A phenylalanine near the end of a helix stands out at this site, its aromatic ring set between the two helices of an 89-residue minibinder. It belongs to the target, a CZB domain-containing protein from Campylobacter.

Target sequence: MAKLDHVAFKVNGYKEIFAKSGKQLADHLNCRLGKWYLGAGKERFGQNKNFSKINTPHQIIHENMNSAISIAHSEDIKLEETQNKIFEKCQTAENTSLQLFDVFKDMIEEQQKQS

Starting binder: MDDEEEKAEKTYEKADKFLDKIEEKYSEKKLEILKQFLKAFRDADDDDDSEEAEERIERSYRKRLERLRREMEEAAEELEELMEEIFEV

The predicted pose of the binder on its target:
Amino acid sequence: MAKLDHVAFKVNGYKEIFAKSGKQLADHLNCRLGKWYLGAGKERFGQNKNFSKINTPHQIIHENMNSAISIAHSEDIKLEETQNKIFEKCQTAENTSLQLFDVFKDMIEEQQKQS
Amino acid sequence: MDDEEEKAEKTYEKADKFLDKIEEKYSEKKLEILKQFLKAFRDADDDDDSEEAEERIERSYRKRLERLRREMEEAAEELEELMEEIFEV
Repeated sequence: MAKLDHVAFKVNGYKEIFAKSGKQLADHLNCRLGKWYLGAGKERFGQNKNFSKINTPHQIIHENMNSAISIAHSEDIKLEETQNKIFEKCQTAENTSLQLFDVFKDMIEEQQKQS
Repeated sequence: MDDEEEKAEKTYEKADKFLDKIEEKYSEKKLEILKQFLKAFRDADDDDDSEEAEERIERSYRKRLERLRREMEEAAEELEELMEEIFEV
């Protein structure tokens, strides 16, 4: 469930790039994954040494997606330079998302050893 | 190694492979979709109907992203079942 919430968050970020709403996505602690991290996830995996490693890449993903949205809403998205900035932010978010998935993998491996 | 440990290890390997495939496959697709629609938005500016064209482009973009989201969710359903087995057993 947490991974599907993260996937939905990123898709919503891509949708906002072309929206004229002026809205930003939630910060990383107020999205569904962040609420899981502070609540049920902490209860179930708080003793897992890899659990705390979720926070930093999760934060970086949110920051880069919101930066792309901010650029798209404050600059002329028809300019090639602006488009390159937006794409670079999205690329960073996607690369960091791969790192987050590695953290989830490590957390699962550690949880199996403790069982 | 007993049979339960071997089964859990094989289930974990399957989950790991699905995670890698899902994230890699759909990461590239999202970036390609973004690139295509940024260019479409740029090209539409030369049209007298630019506001209407931009709205059509945004709707098409949203539809394509939502279709991609459904594909990702369907691909992830098997993974969720595997994750529940690992954490519940």

All structures and binding changes here come from a model's assessment of each variant's interface, so they are computed rather than measured.

That phenylalanine is target F18. Binder helix 1 runs past target F101, E94, F87 and Q83, while helix 2 follows target V7, V11, Y14 and K15. Every change is made in the binder, and each variant is compared with the reference, the best design so far.

What happens when the starting binder takes F41M and E58R?

Prediction: The modelled interface improves, and both changes are kept. Binder E58 rests against target F18, whereas R58 also reaches target A19 and K20 and hydrogen-bonds to the backbone of F18 and A19. Binder M41 gives up the old ring's contact with target F18 and only grazes I77 and K78. Arginine plausibly suits the free carbonyls at a helix end, though neither change is tested alone.

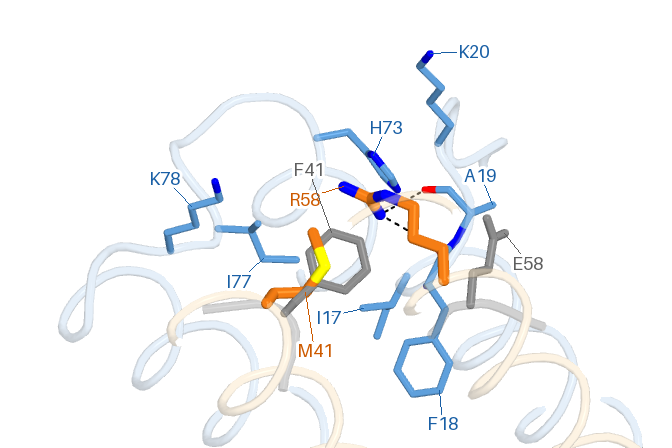
E58R and F41M near target F18, A19, K20 and I77, with old side chains in gray, new ones in orange and target residues in blue. Each close-up shows one of several predicted models, with close polar atoms joined by dashes; the text follows the consensus of the predictions, so the two can differ.

How does the binder fare with D16E, D20I, L38I and L65I?

Prediction: Predicted affinity increases, making this the reference. Binder positions 16 and 20 trade salt bridges with target K3 for packing against target K105. Binder I38 stays on target Q83 but loses the backbone hydrogen bond there and the contact with I77, while binder I65 adds target V11. Extra nonpolar contact may outweigh the lost charge pairs, but the credit cannot be divided.

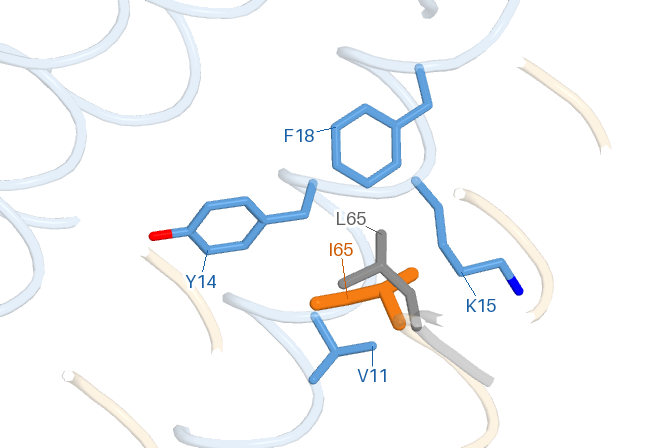
L65I beside target V11, Y14, K15 and F18.

What does R69Q do on its own?

Prediction: It is expected to reduce affinity, so the arginine stays. Binder R69 lies against target A8 and V11. Glutamine reaches only V11, and binder I65 slips off that same valine. Thinner packing or the missing charge could be responsible, but the contacts do not settle it.

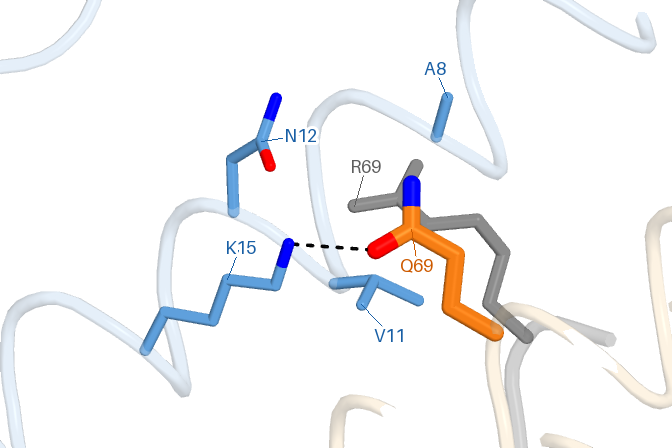
R69Q with target A8, V11, N12 and K15.

What about I20Q, E55D and E66Y together?

Prediction: The set is predicted to weaken binding and is dropped. Binder position 20 swaps packing against target K105 for a hydrogen bond to D102. Binder D55 gains a salt bridge with target K20, while binder Y66 loses the one with target K15 and finds no lasting partner. The new polar contacts apparently fail to repay what is lost.

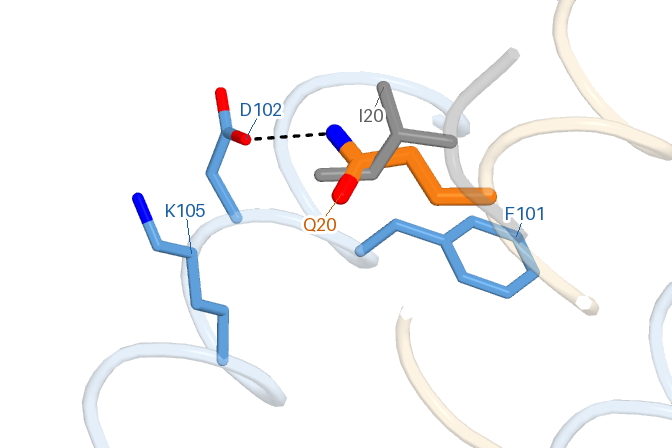
I20Q near target F101, D102 and K105.

Where do E16D, I38T and R69M lead?

Prediction: Predicted affinity decreases, and the reference stands. Binder D16 leaves target K105 for a salt bridge with K3, binder T38 adds a backbone hydrogen bond to target Q83, and binder M69 still covers target A8 and V11. Binder I65 loses target V11, but overall the contacts offer no clear explanation.

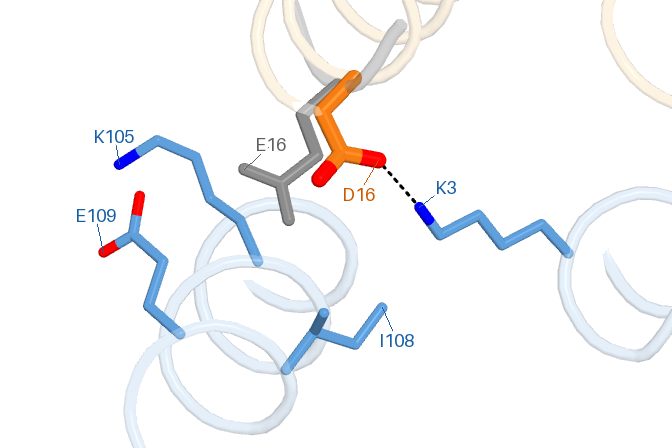
E16D among target K3, K105, I108 and E109.

What follows from pairing E16Y with L34R?

Prediction: The modelled interface deteriorates sharply, and the pair is discarded. The model cannot place this variant reliably, so its contacts are unknown. In the reference, binder E16 lies against target K105, and binder L34 sits among target Y14, I86, F87 and C90. Burying a charge in that hydrophobic pocket is the likelier problem, although the tyrosine may contribute.

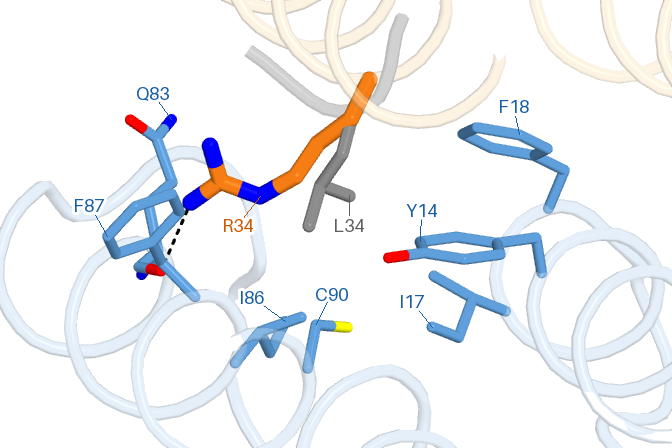
L34R with target Y14, I86, F87 and C90.

How do K35A, F37P, R62Y and M72Y affect the binder?

Prediction: They are expected to reduce affinity greatly, and none is kept. No dependable bound arrangement emerges. The original side chains meet target F87 (from binder K35), F18 and I77 (from binder F37), F18 and A19 (from binder R62) and V7 (from binder M72). Proline lacks the backbone hydrogen a helix needs and may distort helix 1, but it is only one suspect.

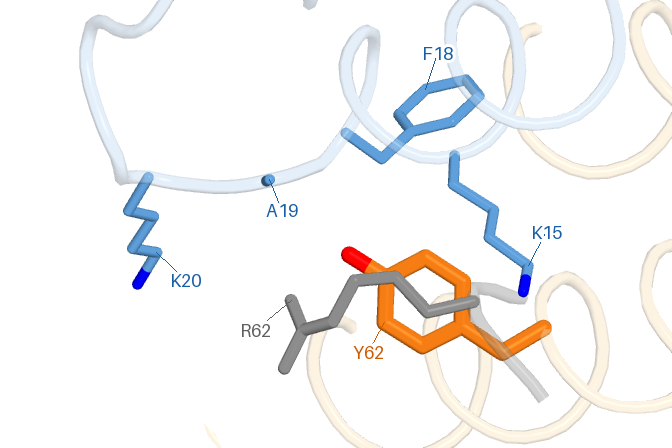
R62Y near target K15, F18, A19 and K20.

And F37L alone?

Prediction: Predicted affinity decreases steeply, so phenylalanine remains. Binder F37 presses against target F18 and I77, while leucine holds no consistent contact with the target. Binder I33 and R62 also lose touch with target F18, even as binder L34 gains it. Hydrophobicity alone seems insufficient here: the ring's reach and flat face probably organize the surrounding cluster.

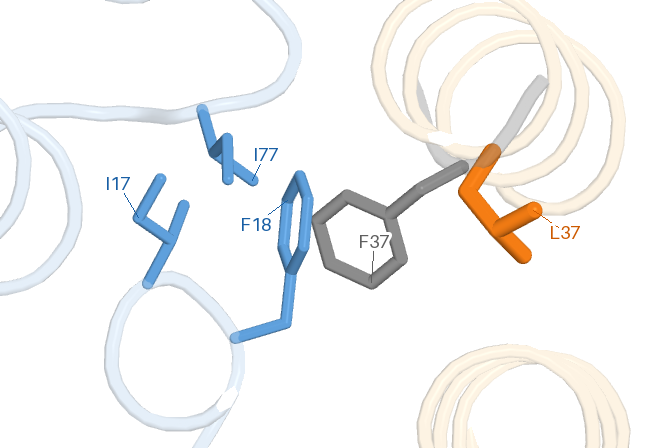
F37L beside target I17, F18 and I77.

What is the effect of L31F with R62Y?

Prediction: The pair is predicted to weaken binding substantially and is set aside. Binder F31 retains target F87, C90 and Q91 but loses E94, against which binder S27 also stops packing. Binder Y62 exchanges target F18 for K15 while keeping A19. A bulky ring may lift helix 1 slightly, or the lost contact with target F18 may matter.

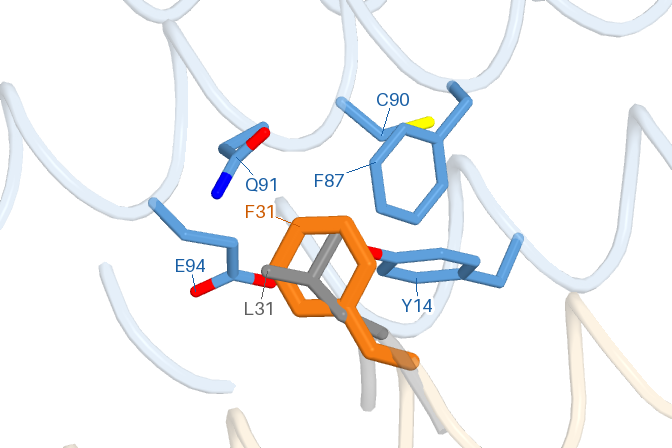
L31F with target F87, C90, Q91 and E94.

What if L19I, L31N, L34Y and R62F arrive at once?

Prediction: The modelled interface deteriorates severely, leaving the reference in place. The binder's position becomes too uncertain to read contacts. In the reference, binder L19 touches target F101, binder L31 and L34 share target F87 and C90, and binder R62 meets target F18 and A19. A polar amide and a large phenol could both fit poorly where the central leucines sit, though no change is isolated.

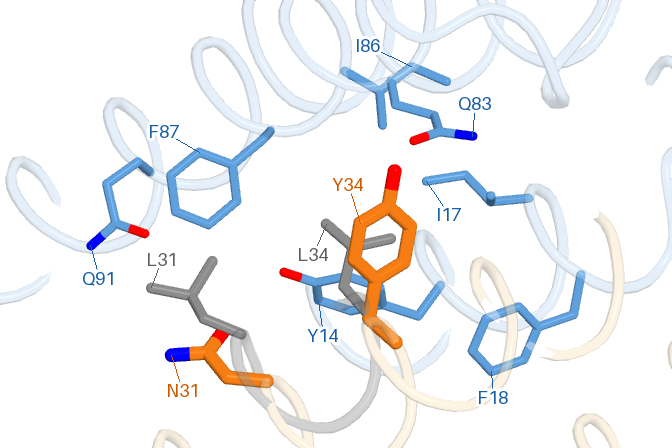
L34Y and L31N near target Y14, F18, I86, F87 and Q91.

How does I38E compare with the reference?

Prediction: It is expected to enhance affinity and is carried forward. Binder E38 still leans on target Q83 and adds a backbone hydrogen bond to it, and binder R42 now packs there too. Leucine and threonine make that backbone bond as well, so it is unlikely to be the whole reason. A long polar side chain may suit this glutamine-lined edge and help position binder R42 one turn away.

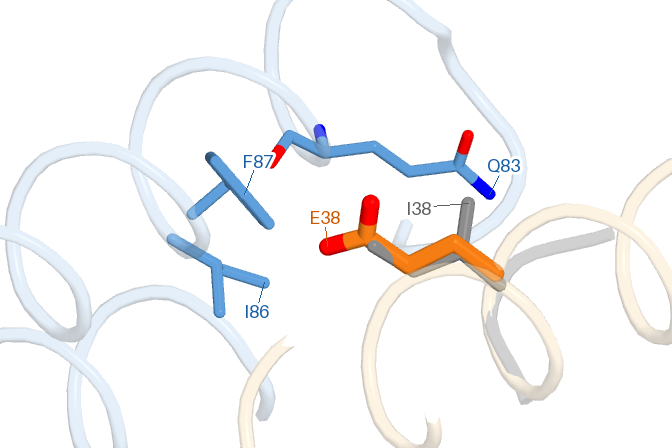
I38E beside target Q83, I86 and F87.

What comes of E9R, K35R and R69H?

Prediction: Together they are predicted to strengthen binding, and all enter the reference. Binder E9 hardly reaches target Q112, but R9 lies against it and hydrogen-bonds to its backbone. Binder R35 keeps target F87 and adds a hydrogen bond to N84. Binder H69 keeps target V11, giving up the hydrogen bonds to target A8 and N12 that arginine makes in the preceding reference, but also escaping the like charge of target K15. Longer reach and less repulsion may each help.

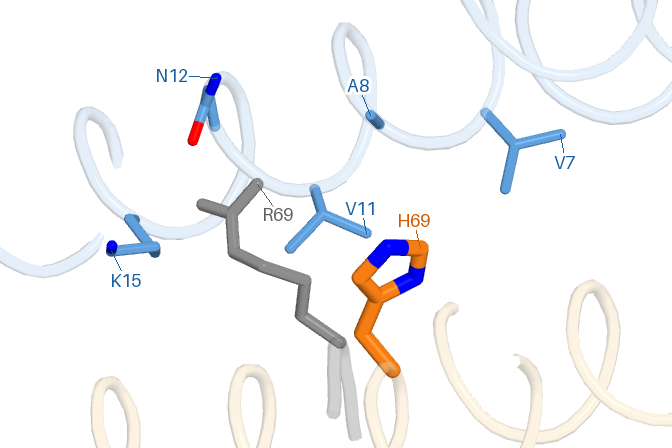
R69H with target A8, V11, N12 and K15.

What do L31Q, M41R and R42L bring?

Prediction: Predicted affinity decreases markedly, and the changes are dropped. The model finds no trustworthy placement for the binder. The variant replaces binder L31, nestled against target F87 and C90, and binder R42, which hydrogen-bonds to target Q83. Either loss seems more serious than that of binder M41's glancing contact, although arginine there could repel target K78.

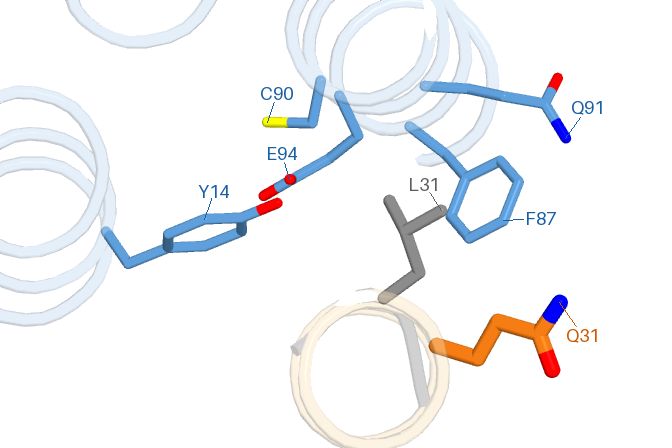
L31Q laid onto the earlier design's pose, near target F87, C90, Q91 and E94.

How does the interface respond to S27R?

Prediction: The modelled interface deteriorates considerably, so serine is retained. Binder S27 hydrogen-bonds to target E94. Arginine loses that bond, instead lying across target E94 and L98 and bonding to N95. Farther away, binder R9 loses its hydrogen bond to target Q112, and binder Y12 and E16 lose their polar links to target K3. The long side chain may nudge the whole helix out of position.

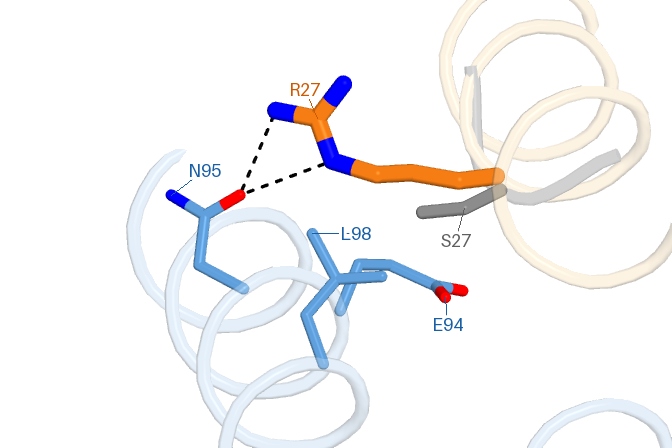
S27R beside target E94, N95 and L98.

What does the single change I20N do?

Prediction: It is predicted to weaken binding by a wide margin and is not kept. In the current reference, binder I20 rests on target F101. Asparagine does too, but binder L19 loses that ring, and binder R9 and Y12 lose their hydrogen bonds to the target. Asparagine is polar and a poor helix former, so it probably seats this stretch less firmly.

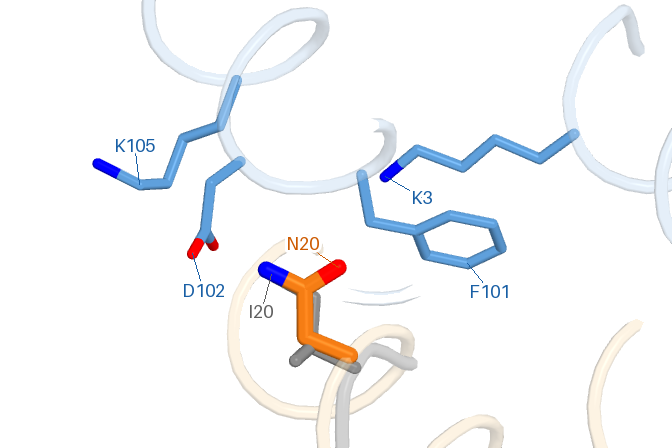
I20N near target K3, F101, D102 and K105.

How about R9K, I33N and H69F?

Prediction: This combination is expected to reduce affinity, and the reference holds. Binder K9 preserves the contacts with target Q112, and binder F69 spreads over target V7, A8 and V11. Binder N33, however, only brushes target F18, where isoleucine packs. Uncovering that ring may cost more than the wider contact at position 69 returns.

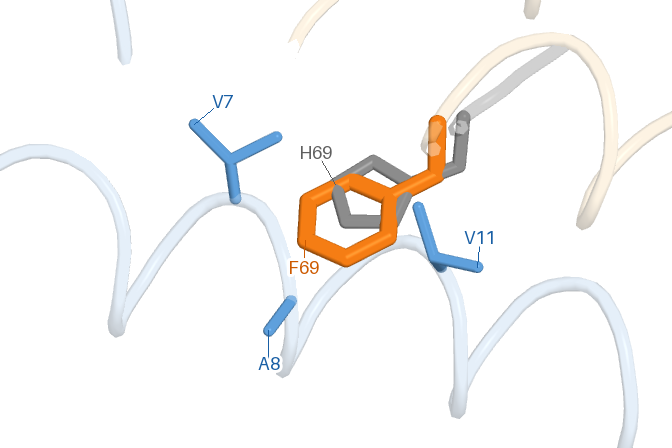
H69F with target V7, A8 and V11.

What results from Y12L plus I20M?

Prediction: Predicted affinity decreases sharply, and neither is adopted. Binder L12 touches target I108 and Q112 but lacks the tyrosine's hydrogen bond to target K3, and binder E16 loses its salt bridge to that lysine. Binder M20 still meets target F101. Releasing the lysine is a possible cause, as is the greater flexibility of methionine.

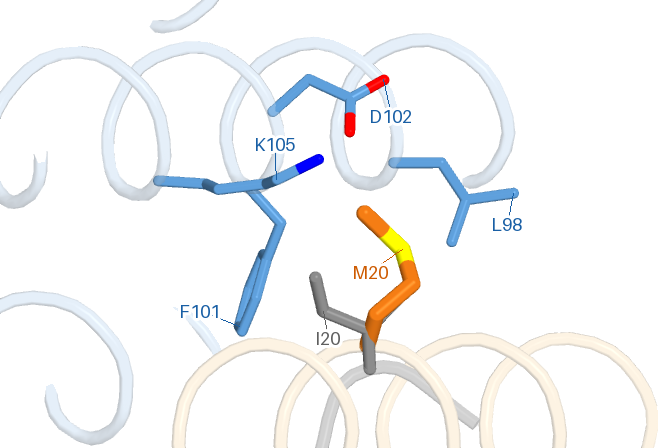
I20M among target L98, F101, D102 and K105.

What happens with L19F and K30F?

Prediction: The modelled interface deteriorates greatly, and both are rejected. Binder position 19 moves from target F101 to K3. Binder F30 removes a like-charge pairing with target K10 and adds V11 to its contact with Y14, which looks favorable locally. Yet binder R9 loses its hydrogen bond to target Q112 and binder E23 leaves target V7, suggesting that the added bulk shifts helix 1.

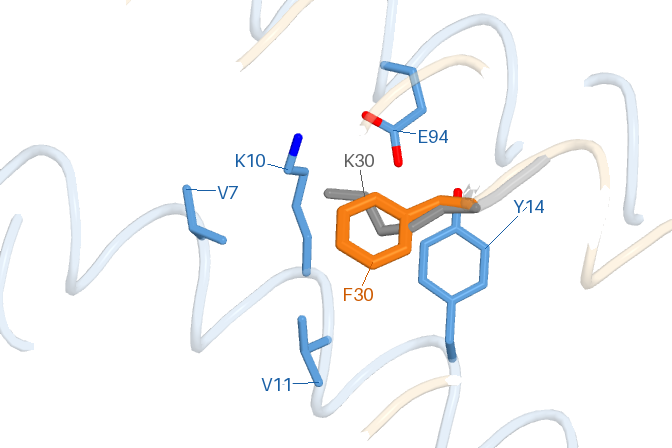
K30F near target K10, V11, Y14 and E94.

Where do S27T, L34N, Y61F and E88R leave the design?

Prediction: They are expected to reduce affinity heavily, so the reference is unchanged. Binder N34 keeps target Y14 but loses I86, F87 and C90, and binder T27 no longer hydrogen-bonds to target E94. Binder F61 and R88 preserve their contacts with target F18 and R44, respectively. The vacated pocket and the missing bond are the most plausible causes.

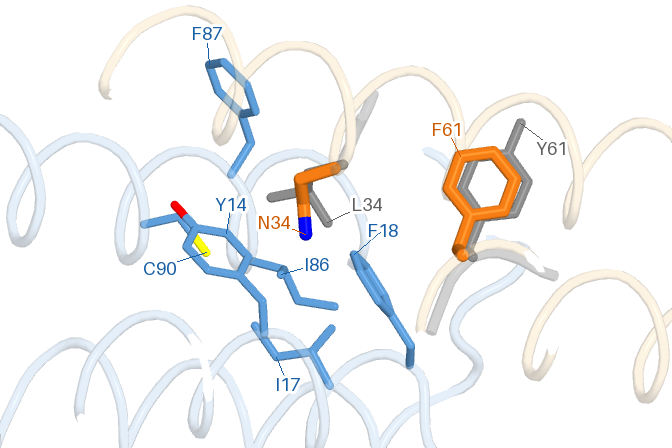
L34N and Y61F with target Y14, F18, I86, F87 and C90.

The best design overall carries E9R, D16E, D20I, K35R, L38E, F41M, E58R, L65I and R69H. Its predicted affinity is far above that of the starting binder, and its interface is modelled with confidence.

Final binder: MDDEEEKARKTYEKAEKFLIKIEEKYSEKKLEILRQFEKAMRDADDDDDSEEAEERIRRSYRKRIERLHREMEEAAEELEELMEEIFEV

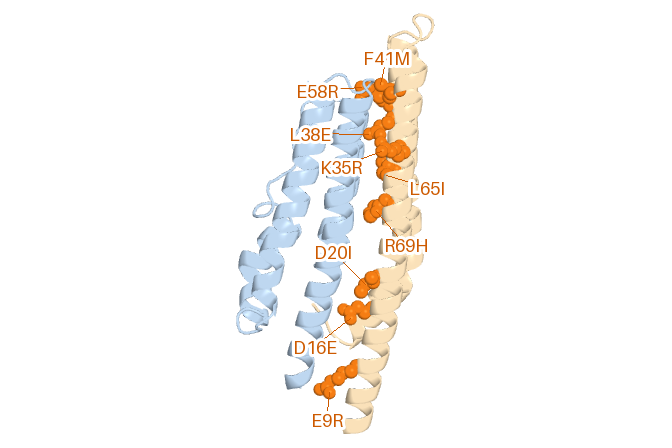
The whole final complex, with the target in pale blue, the binder in pale orange and side chains that differ from the start as orange spheres.

What does this target want from a binder?

The predictions favor a closely fitted hydrophobic center. Binder L31 and L34 cover target F87 and C90, while binder I33, F37, Y61 and I65 surround target F18. The case for an aromatic ring at binder position 37 rests on a single change. The case for the leucines is less direct, since they are only replaced alongside other residues, but every such variant is predicted to bind far more weakly. Single changes also favor isoleucine over asparagine at binder position 20, against target F101, and a small hydrogen-bonding serine over arginine at 27, against target E94.

Around that center, the predictions favor long polar side chains. Binder E38 beside target Q83 has support on its own. Binder R9, R35 and R58, which reach target Q112, N84 and the backbone of F18, are supported only as parts of groups. The favored design also keeps binder Y12 and E16 on target K3.

The modelled results argue against charged, polar or bulkier replacements for the central leucines, against leucine or proline at binder position 37, and against large side chains where helix 1 runs close to the target. An added local contact is a poor guide to predicted affinity when contacts elsewhere along the helix are lost.